# Reading a Binder Against a PadR-like Regulator

The target is a PadR-like family transcriptional regulator from Methanobrevibacter, and the binder is a 72-residue minibinder.

Target sequence: MDINESLKNEYSKFFRENKVLQHSVNGFSRFLILWTIKHNGKIHGYAIMKEIDEFFGILIDDGSLNKISPSKIYPILNKMEETGLITSNSEIQDNKELKFYEITDKGNFLLEYIRENYLKIKNTSKGSLFFEEFLD

Starting binder sequence: SLEKAFEFLEGEPKELASNNPAAKEFVDGVDDSDDDDAVFDFFLSNLDNDDGVYIFLYYNFIFLAFLREMRR

Folding the sequences together gives this model.
Amino acid sequence: MDINESLKNEYSKFFRENKVLQHSVNGFSRFLILWTIKHNGKIHGYAIMKEIDEFFGILIDDGSLNKISPSKIYPILNKMEETGLITSNSEIQDNKELKFYEITDKGNFLLEYIRENYLKIKNTSKGSLFFEEFLD
Amino acid sequence: SLEKAFEFLEGEPKELASNNPAAKEFVDGVDDSDDDDAVFDFFLSNLDNDDGVYIFLYYNFIFLAFLREMRR
């Protein structure tokens, strides 16, 4: 086992044993889902799952994260719709009903609010230094 | 190191929450929670001030720092 493989195994174990990190992933994933819907404009639940899997690709491939499943994503989408962040609509094409998701004005506002505050933190001297060292 | 980045970032939500009772209760209790929606729900329930979004962002930064260390 090479040094890079050993380090990846250590990071995967750290993730599985750390509840705060797990909560961090879950929070980020909800943001990423909303962002994905905005960027695609109009998107099926299955396509959302594929976009999320692609974003996390390496971490899924090395076992650090599980693929997002329908049993996990659809409750998240339902909750986002209940809180007004997205809407769903159905269209019938060739005798098949297709369900699409779209971001609402409230969802767009939330993403802009997140982006504005991200920039505030990044633009402080401490934030800028931390971002350069650990995030950028 | 990942441990140092994690320790630094984990402290920021606690410091931000020091004068906000709802935020303090959340940050103090999140380690015991199995609720996958906990961080996002806290954020959505606290849109009336910036403490909610700051705490949300620092939890996101914890994951992004972990992701960055994995790519090295």

Every structure, contact and effect on binding below is a structure prediction model's reasonable guess; none of it has been measured.

## 1. Positions 9 and 40

Q: Does putting serine in place of Leu9 and leucine in place of Phe40 render the binder less effective at binding the target?

A: Yes, far less effective, by prediction. In the starting design, Leu9 on the binder's first helix rests against the target's Phe130, while Phe40 on the third helix covers the target's Arg30 and Leu85. With both replacements, the model can't place either new side chain with confidence, so there are no new contacts to compare. A likely reason is that small, polar serine offers little to a greasy partner like Phe130, though the variant can't separate the two changes. The starting design remains the running best.

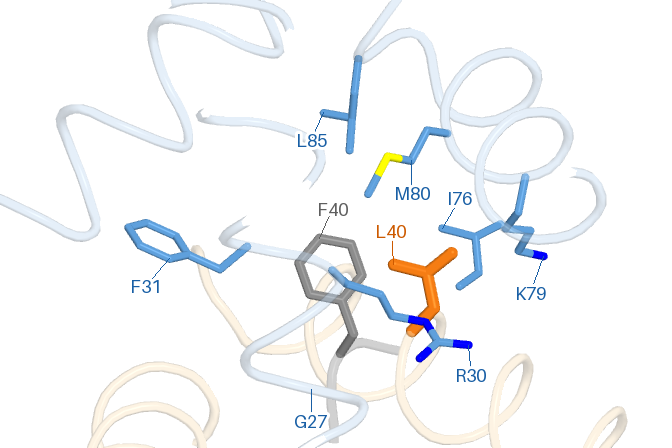
Leucine in place of the binder's Phe40, near the target's Arg30, Lys79 and Leu85, with the old side chain in gray, the new one in orange and the target's residues in blue. Only one of the repeated predictions is pictured each time, with dashes for its possible hydrogen bonds; some don't hold up in repeat predictions, and the text doesn't count them.

## 2. Positions 41 and 61

Q: Is the binding of the binder to the target lower or higher after glutamate replaces Asp41 and methionine replaces Phe61?

A: Neither; the predicted binding is essentially the same. Asp41, on the third helix, forms a salt bridge with the target's Lys79, and Glu41 keeps it. Phe61, on the fourth helix, lies against the target's Tyr118, Ile121, Phe131 and Leu135. Met61 gives up Tyr118, gains Phe130 and holds the other three. The level result fits replacements that preserve the negative charge at one site and a large, greasy side chain at the other. The running best is unchanged.

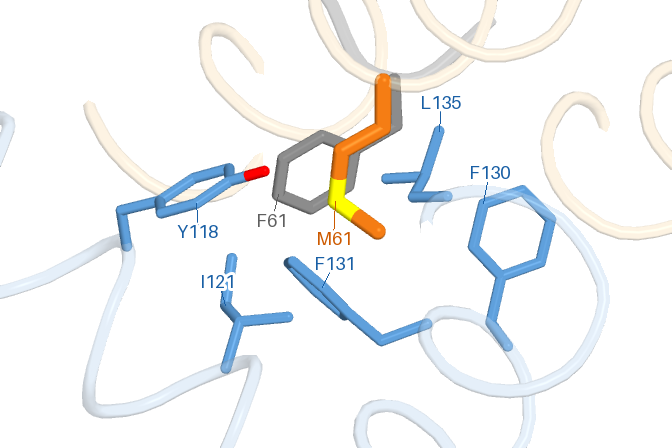
Methionine in place of the binder's Phe61, beside the target's Tyr118, Ile121, Phe130, Phe131 and Leu135.

## 3. Positions 8 and 33

Q: Predict the direction in which isoleucine in place of Phe8 and asparagine in place of Ser33 shift affinity for the target.

A: Neither direction; affinity is likely unchanged. Phe8, on the first helix, covers the target's Lys126 and Phe130, whereas Ile8 merely grazes Phe134. Position 33 sits in a loop, where its backbone hydrogen bonds to the target's His23. Asn33 keeps that bond and adds side-chain packing on His23. Elsewhere, the binder's Arg68 gains a hydrogen bond to the backbone of the target's Glu133. These gains may offset what is lost at position 8, but the contacts don't prove it. The starting design still leads.

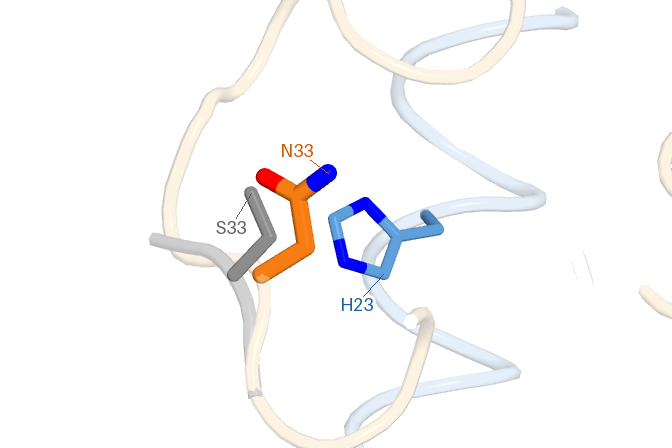
Asparagine in place of the binder's Ser33, next to the target's His23.

## 4. Positions 5 and 62

Q: True or false: glycine in place of Ala5 and serine in place of Ile62 would boost the binder's affinity for the target.

A: False; predicted affinity goes down, and by a lot. Ala5 on the first helix touches the target's Phe134, and Ile62 on the fourth helix touches the target's Ser24. Neither new residue gets a confident placement. Both replacements strip away greasy bulk, which may be part of the cost, but two such modest contacts don't explain so large a drop. The running best stays put.

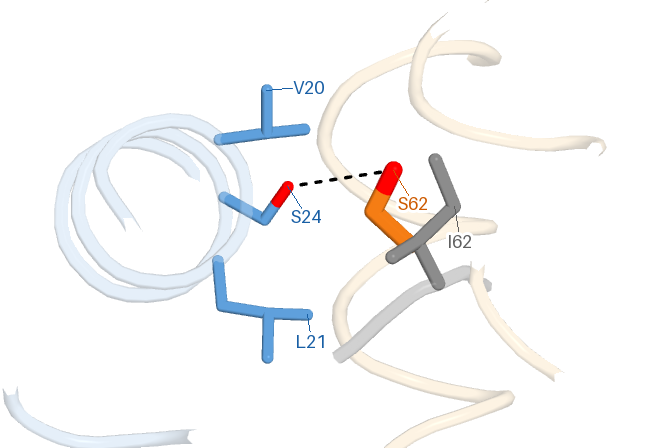
Serine in place of the binder's Ile62, near the target's Val20, Leu21 and Ser24.

## 5. Positions 6 and 54

Q: Does tyrosine in place of Phe6, together with phenylalanine in place of Tyr54, render the binder less effective at binding the target?

A: Yes, much less effective, the model predicts. Phe6, on the first helix, packs against the target's Phe14, Asn18 and Val20; Tyr6 keeps only Phe14. Tyr54, on the fourth helix, covers the target's Asn117 and Ile121; Phe54 just brushes Ile121. Nearby, Asp50 loses its hydrogen bond to the target's Tyr113, and Asn60 loses one to the backbone of Phe28. Each replacement adds or removes a single hydroxyl group, so the polarity at either site may matter, but the pair can't say which. Neither is carried forward.

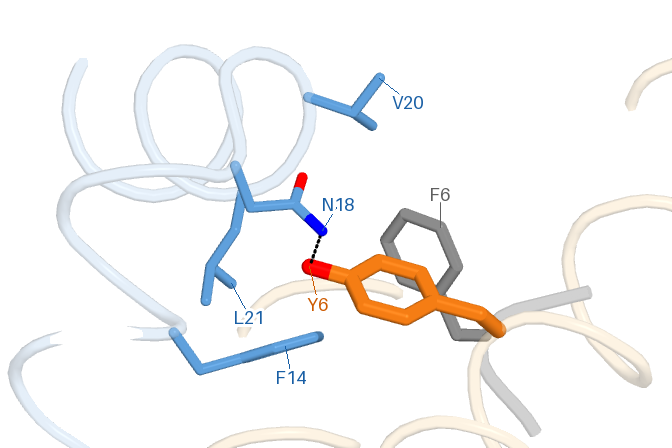
Tyrosine in place of the binder's Phe6, facing the target's Phe14, Asn18, Val20 and Leu21.

## 6. Positions 43 and 64

Q: Is the binding of the binder to the target lower or higher after tryptophan replaces Phe43 and phenylalanine replaces Leu64?

A: Lower, with a large predicted loss. Phe43, on the third helix, packs on the target's Leu110, Tyr113 and Ile114, and Trp43 loses Tyr113. On the fourth helix, Leu64 touches the target's Phe28; Phe64 keeps that contact and adds Tyr118 and Leu135. Other contacts suffer: Leu47 lets go of Tyr113, and Tyr58 of Ile121. Extra contacts at position 64 evidently don't rescue the variant. Perhaps the larger rings crowd a surface that is already well filled. The running best is still the starting design.

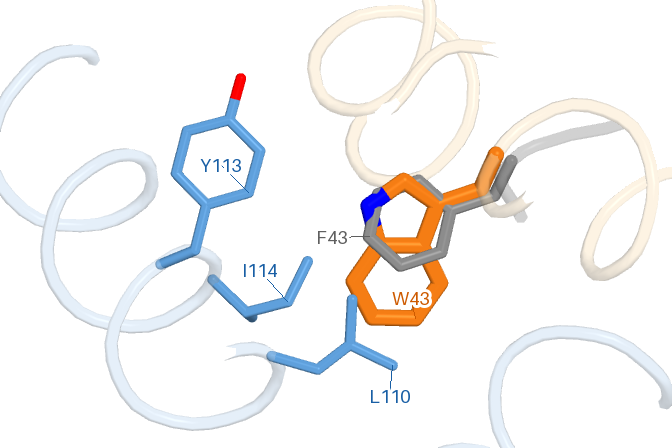
Tryptophan in place of the binder's Phe43, against the target's Leu110, Tyr113 and Ile114.

## 7. Positions 44 and 69

Q: Predict the direction in which arginine in place of Leu44 and alanine in place of Glu69 shift affinity for the target.

A: Downward; affinity likely drops sharply. Leu44, on the third helix, packs on the target's Leu85 and Leu110. Arg44 leaves both, leans on Thr83 and brings its positive charge close to the target's Lys79. Glu69, near the end of the fourth helix, rests on the target's Tyr11, and Ala69 has no lasting contact. Repulsion between like charges at position 44 is a plausible contributor, though the loss at 69 comes with it. The variant is set aside.

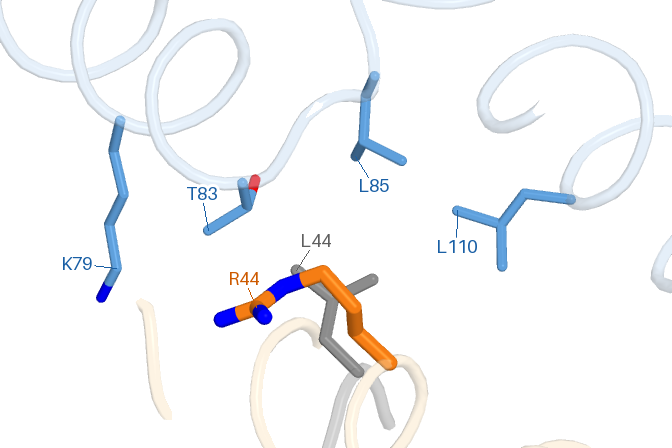
Arginine in place of the binder's Leu44, near the target's Lys79, Thr83, Leu85 and Leu110.

## 8. Positions 30 and 39

Q: True or false: isoleucine in place of both Val30 and Val39 would boost the binder's affinity for the target.

A: True; predicted affinity goes up. Val30, on the second helix, packs on the target's His23 and hydrogen bonds to it through its backbone, and Ile30 does the same. Val39, on the third helix, touches the target's His23 and Gly27, while Ile39 keeps only His23. The contact list gets no longer, so it doesn't explain the gain. Slightly larger greasy side chains may simply fill the space better. Both isoleucines are carried forward into a new running best.

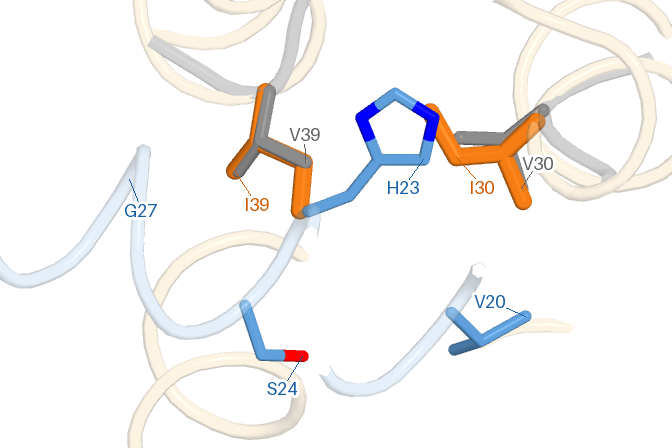
Isoleucine in place of the binder's Val30 and Val39, around the target's Val20, His23, Ser24 and Gly27.

## 9. Positions 5, 8 and 66

Q: Do leucine in place of Ala5, tryptophan in place of Phe8 and valine in place of Phe66 render the binder less effective at binding the target?

A: No; it is predicted to be equally effective. Leu5 stays on the target's Phe134, and Trp8 stays on Lys126 and Phe130, just as the residues before them did. Phe66, on the fourth helix, packs on the target's Tyr11, Phe15 and Leu21, and the smaller Val66 loses Tyr11. Meanwhile, the binder's Phe63 and Met70 both gain contact with Phe15. All three replacements are greasy, which may be why the interface absorbs them. The running best keeps its original residues here.

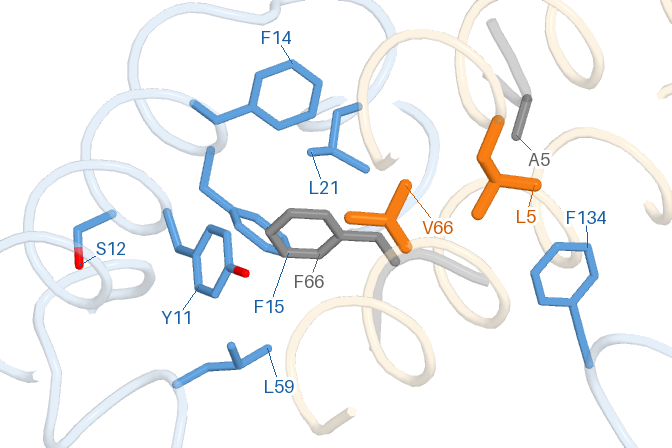
Valine in place of the binder's Phe66 and leucine in place of Ala5, with the target's Tyr11, Phe15, Leu21 and Phe134 among the residues drawn.

## 10. Positions 10, 61 and 64

Q: Is the binding of the binder to the target lower or higher after alanine replaces Glu10, leucine replaces Phe61 and valine replaces Leu64?

A: Lower, by prediction. Glu10, on the first helix, only grazes the target's Val20, and Ala10 touches nothing steadily. Leu61 holds the target's Tyr118 and Phe131 but loses Ile121 and Leu135. Val64 keeps Phe28 and picks up Leu135. Two hydrogen bonds to the target's Tyr113 also vanish, one from the backbone of Asn49 and one from Asp50. Leucine's smaller, ringless side chain at position 61 may cover too little, but three changes share the result. None is kept.

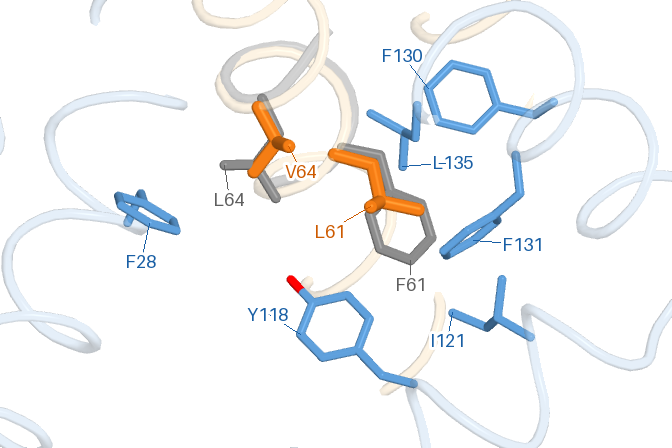
Leucine in place of the binder's Phe61 and valine in place of Leu64, by the target's Phe28, Tyr118, Ile121, Phe131 and Leu135.

## 11. Positions 9, 30 and 61

Q: Predict the direction in which valine in place of Leu9, phenylalanine in place of Ile30 and tyrosine in place of Phe61 shift affinity for the target.

A: Downward; affinity likely falls a long way. In the running best, Leu9 sits on the target's Phe130, Ile30 on His23, and Phe61 on Tyr118, Ile121, Phe131 and Leu135. The model finds no trustworthy placement for any of the three new side chains, so the contacts can't explain the fall. One possibility is that tyrosine's hydroxyl is unwelcome in the mostly greasy surroundings of position 61. The running best holds.

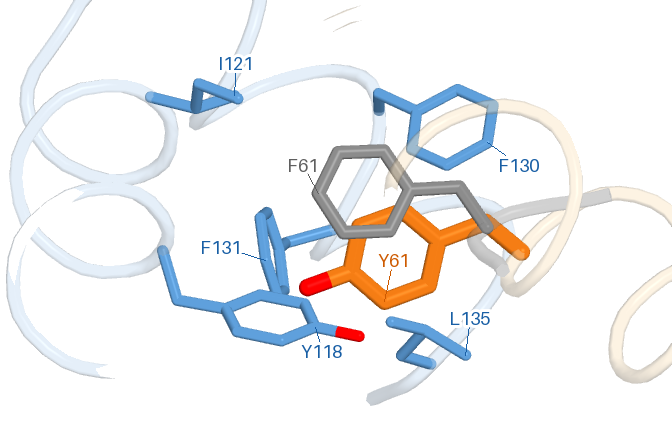
Tyrosine in place of the binder's Phe61, near the target's Tyr118, Ile121, Phe130, Phe131 and Leu135.

## 12. Positions 30 and 39 again

Q: True or false: alanine in place of Ile30 and valine in place of Ile39 would boost the binder's affinity for the target.

A: False; predicted affinity goes down, and steeply. Ala30 keeps the backbone hydrogen bond to the target's His23 but no longer packs on it. Val39, the starting residue, touches His23 and regains Gly27. Farther off, Asp50 loses its hydrogen bond to the target's Tyr113, and Tyr54 loses both Asn117 and Ile121. Alanine is probably too small to cover His23, so the backbone bond alone isn't enough. Both isoleucines stay.

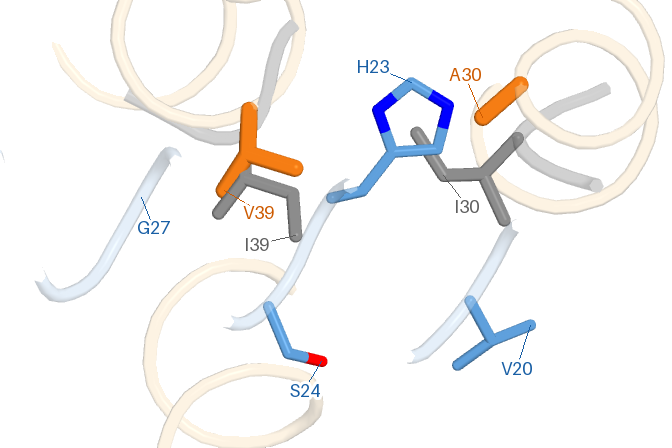
Valine in place of the binder's Ile39 and alanine in place of Ile30, around the target's Val20, His23, Ser24 and Gly27.

## 13. Positions 30, 39 and 54

Q: Do alanine in place of Ile30, valine in place of Ile39 and lysine in place of Tyr54 render the binder less effective at binding the target?

A: Yes, far less effective, according to the model. Positions 30 and 39 behave as in the previous variant: packing on the target's His23 is lost at 30, and Gly27 is regained at 39. Lys54 makes no steady contact, where Tyr54 covers the target's Asn117 and Ile121. Asp50 again loses its hydrogen bond to Tyr113. A charged lysine is a poor stand-in for an aromatic ring beside Ile121, but the other two changes already go with a large drop, so its own share is unclear. The running best is untouched.

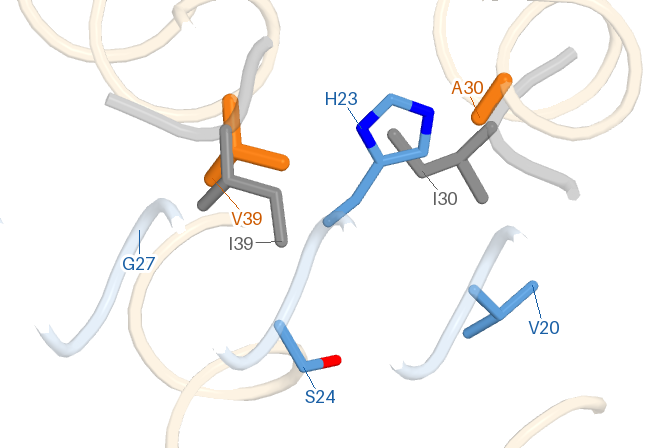
Alanine in place of the binder's Ile30 and valine in place of Ile39, in the variant that also carries Lys54, with the target's Val20, His23, Ser24 and Gly27.

## 14. Positions 31, 47 and 49

Q: Is the binding of the binder to the target lower or higher after glutamate replaces Asp31, valine replaces Leu47 and aspartate replaces Asn49?

A: Higher, the model predicts. Glu31, on the second helix, stays against the target's Val20 as Asp31 does. Positions 47 and 49 share a loop. Leu47 packs on the target's Leu110 and Tyr113, while Val47 instead makes a backbone hydrogen bond to Tyr113. Asn49 makes such a bond beforehand; Asp49 only skims Tyr113. The bond in effect moves from one loop residue to another, and Ala5, Ile62 and Phe66 each gain a contact. Those additions may tip the balance, though the contacts don't settle it. All three replacements join the running best.

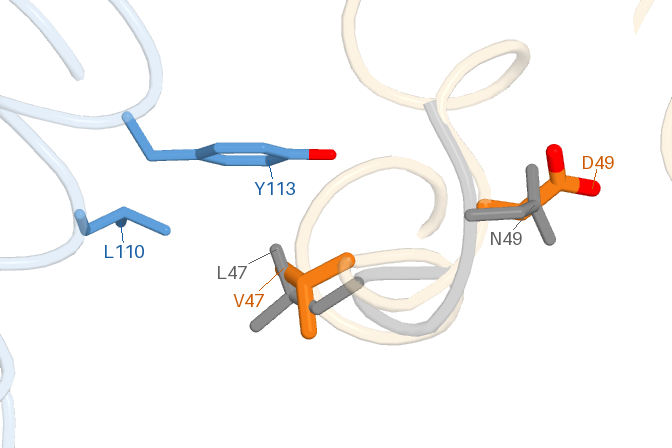
Valine in place of the binder's Leu47 and aspartate in place of Asn49, beside the target's Leu110 and Tyr113.

## 15. Positions 60 and 67

Q: Predict the direction in which valine in place of Asn60 and phenylalanine in place of Leu67 shift affinity for the target.

A: Upward; affinity likely rises. Both positions are on the fourth helix. Asn60 packs on the target's Phe28 and hydrogen bonds to its backbone; Val60 keeps the packing and forfeits the bond. Leu67 sits on the target's Phe55, and Phe67 adds Leu59. Around them, Met70 and the backbone of Arg72 gain contacts with the target's Lys8, while Glu69 loses a hydrogen bond to Tyr11. The larger aromatic ring at 67 probably suits its greasy partners, but the gain belongs to the pair. Both changes enter the running best.

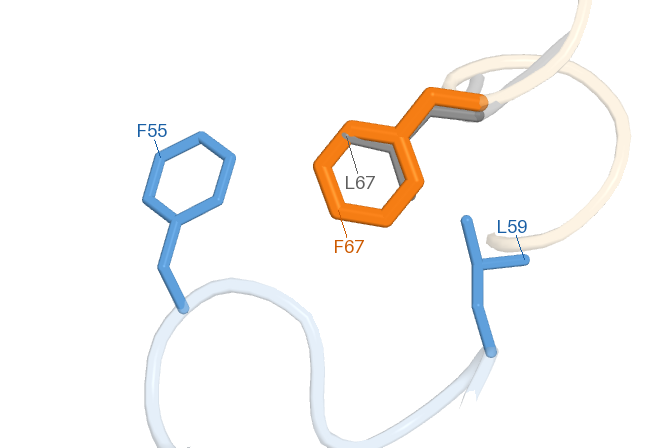
Phenylalanine in place of the binder's Leu67, against the target's Phe55 and Leu59.

## 16. Positions 3, 61 and 72

Q: True or false: aspartate in place of Glu3, leucine in place of Phe61 and glutamate in place of Arg72 would boost the binder's affinity for the target.

A: False; predicted affinity goes down. Position 3 has no steady contact before or after. Leu61 keeps the target's Phe131 but loses Tyr118, Ile121 and Leu135. At the binder's tail, Arg72 makes a backbone hydrogen bond to the target's Lys8, which Glu72 barely reaches. As in the earlier variant with Leu61, the smaller side chain may leave greasy surface uncovered, though the change at 72 may also count. The running best stands.

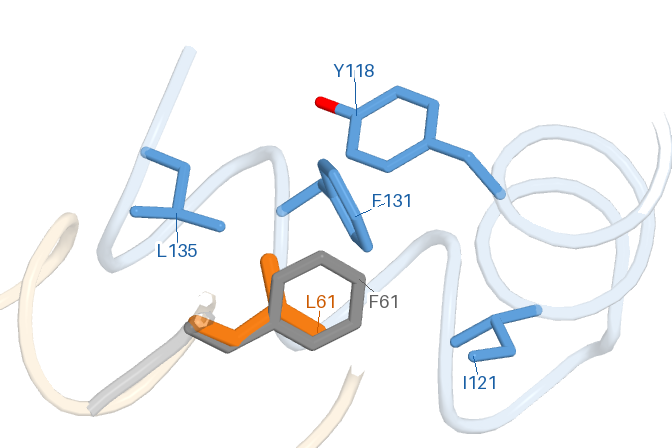
Leucine in place of the binder's Phe61, near the target's Tyr118, Ile121, Phe131 and Leu135.

## The overall best and what the target wants

The overall best is the variant with Val60 and Phe67, which also carries Ile30, Glu31, Ile39, Val47 and Asp49. It is predicted to bind far better than the starting design.

Final binder sequence: SLEKAFEFLEGEPKELASNNPAAKEFVDGIEDSDDDDAIFDFFLSNVDDDDGVYIFLYYVFIFLAFFREMRR

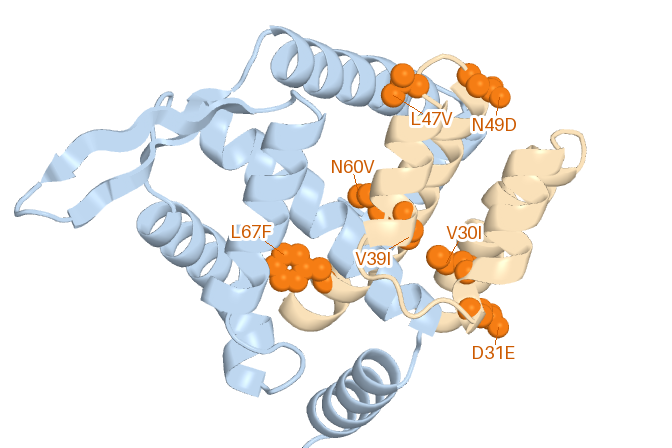
The whole final complex, with the target in pale blue, the binder in pale orange and the side chains that differ from the start as orange spheres.

The predictions favor a binder whose fourth helix presents a broad greasy, largely aromatic face. Phe61 is its best-tested position: methionine holds level, while leucine and tyrosine appear only in variants that fall, always with other changes. Phe67 suits the target's Phe55 and Leu59, and Val60 is acceptable against Phe28. Phe66 has some slack, since valine there comes with no predicted loss.

Near the target's His23, isoleucine at positions 30 and 39 is favored. Avoid alanine at 30, and be wary of phenylalanine there. On the first helix, keep Leu9 and Phe6. Position 8 accepts isoleucine or tryptophan, and position 5 takes leucine, while glycine there belongs to a variant that falls sharply.

On the third helix, Phe43 and Leu44 should stay greasy, without tryptophan at 43 or a positive charge at 44 near the target's Lys79. A negative charge at 41 suits that same lysine, whether aspartate or glutamate carries it. Asp34 and Asp37 also form salt bridges with the target, to Lys19 and to Arg30 and Lys79, but no variant tests them.

Most variants change several residues at once, so these are leanings about positions, not verdicts on single replacements.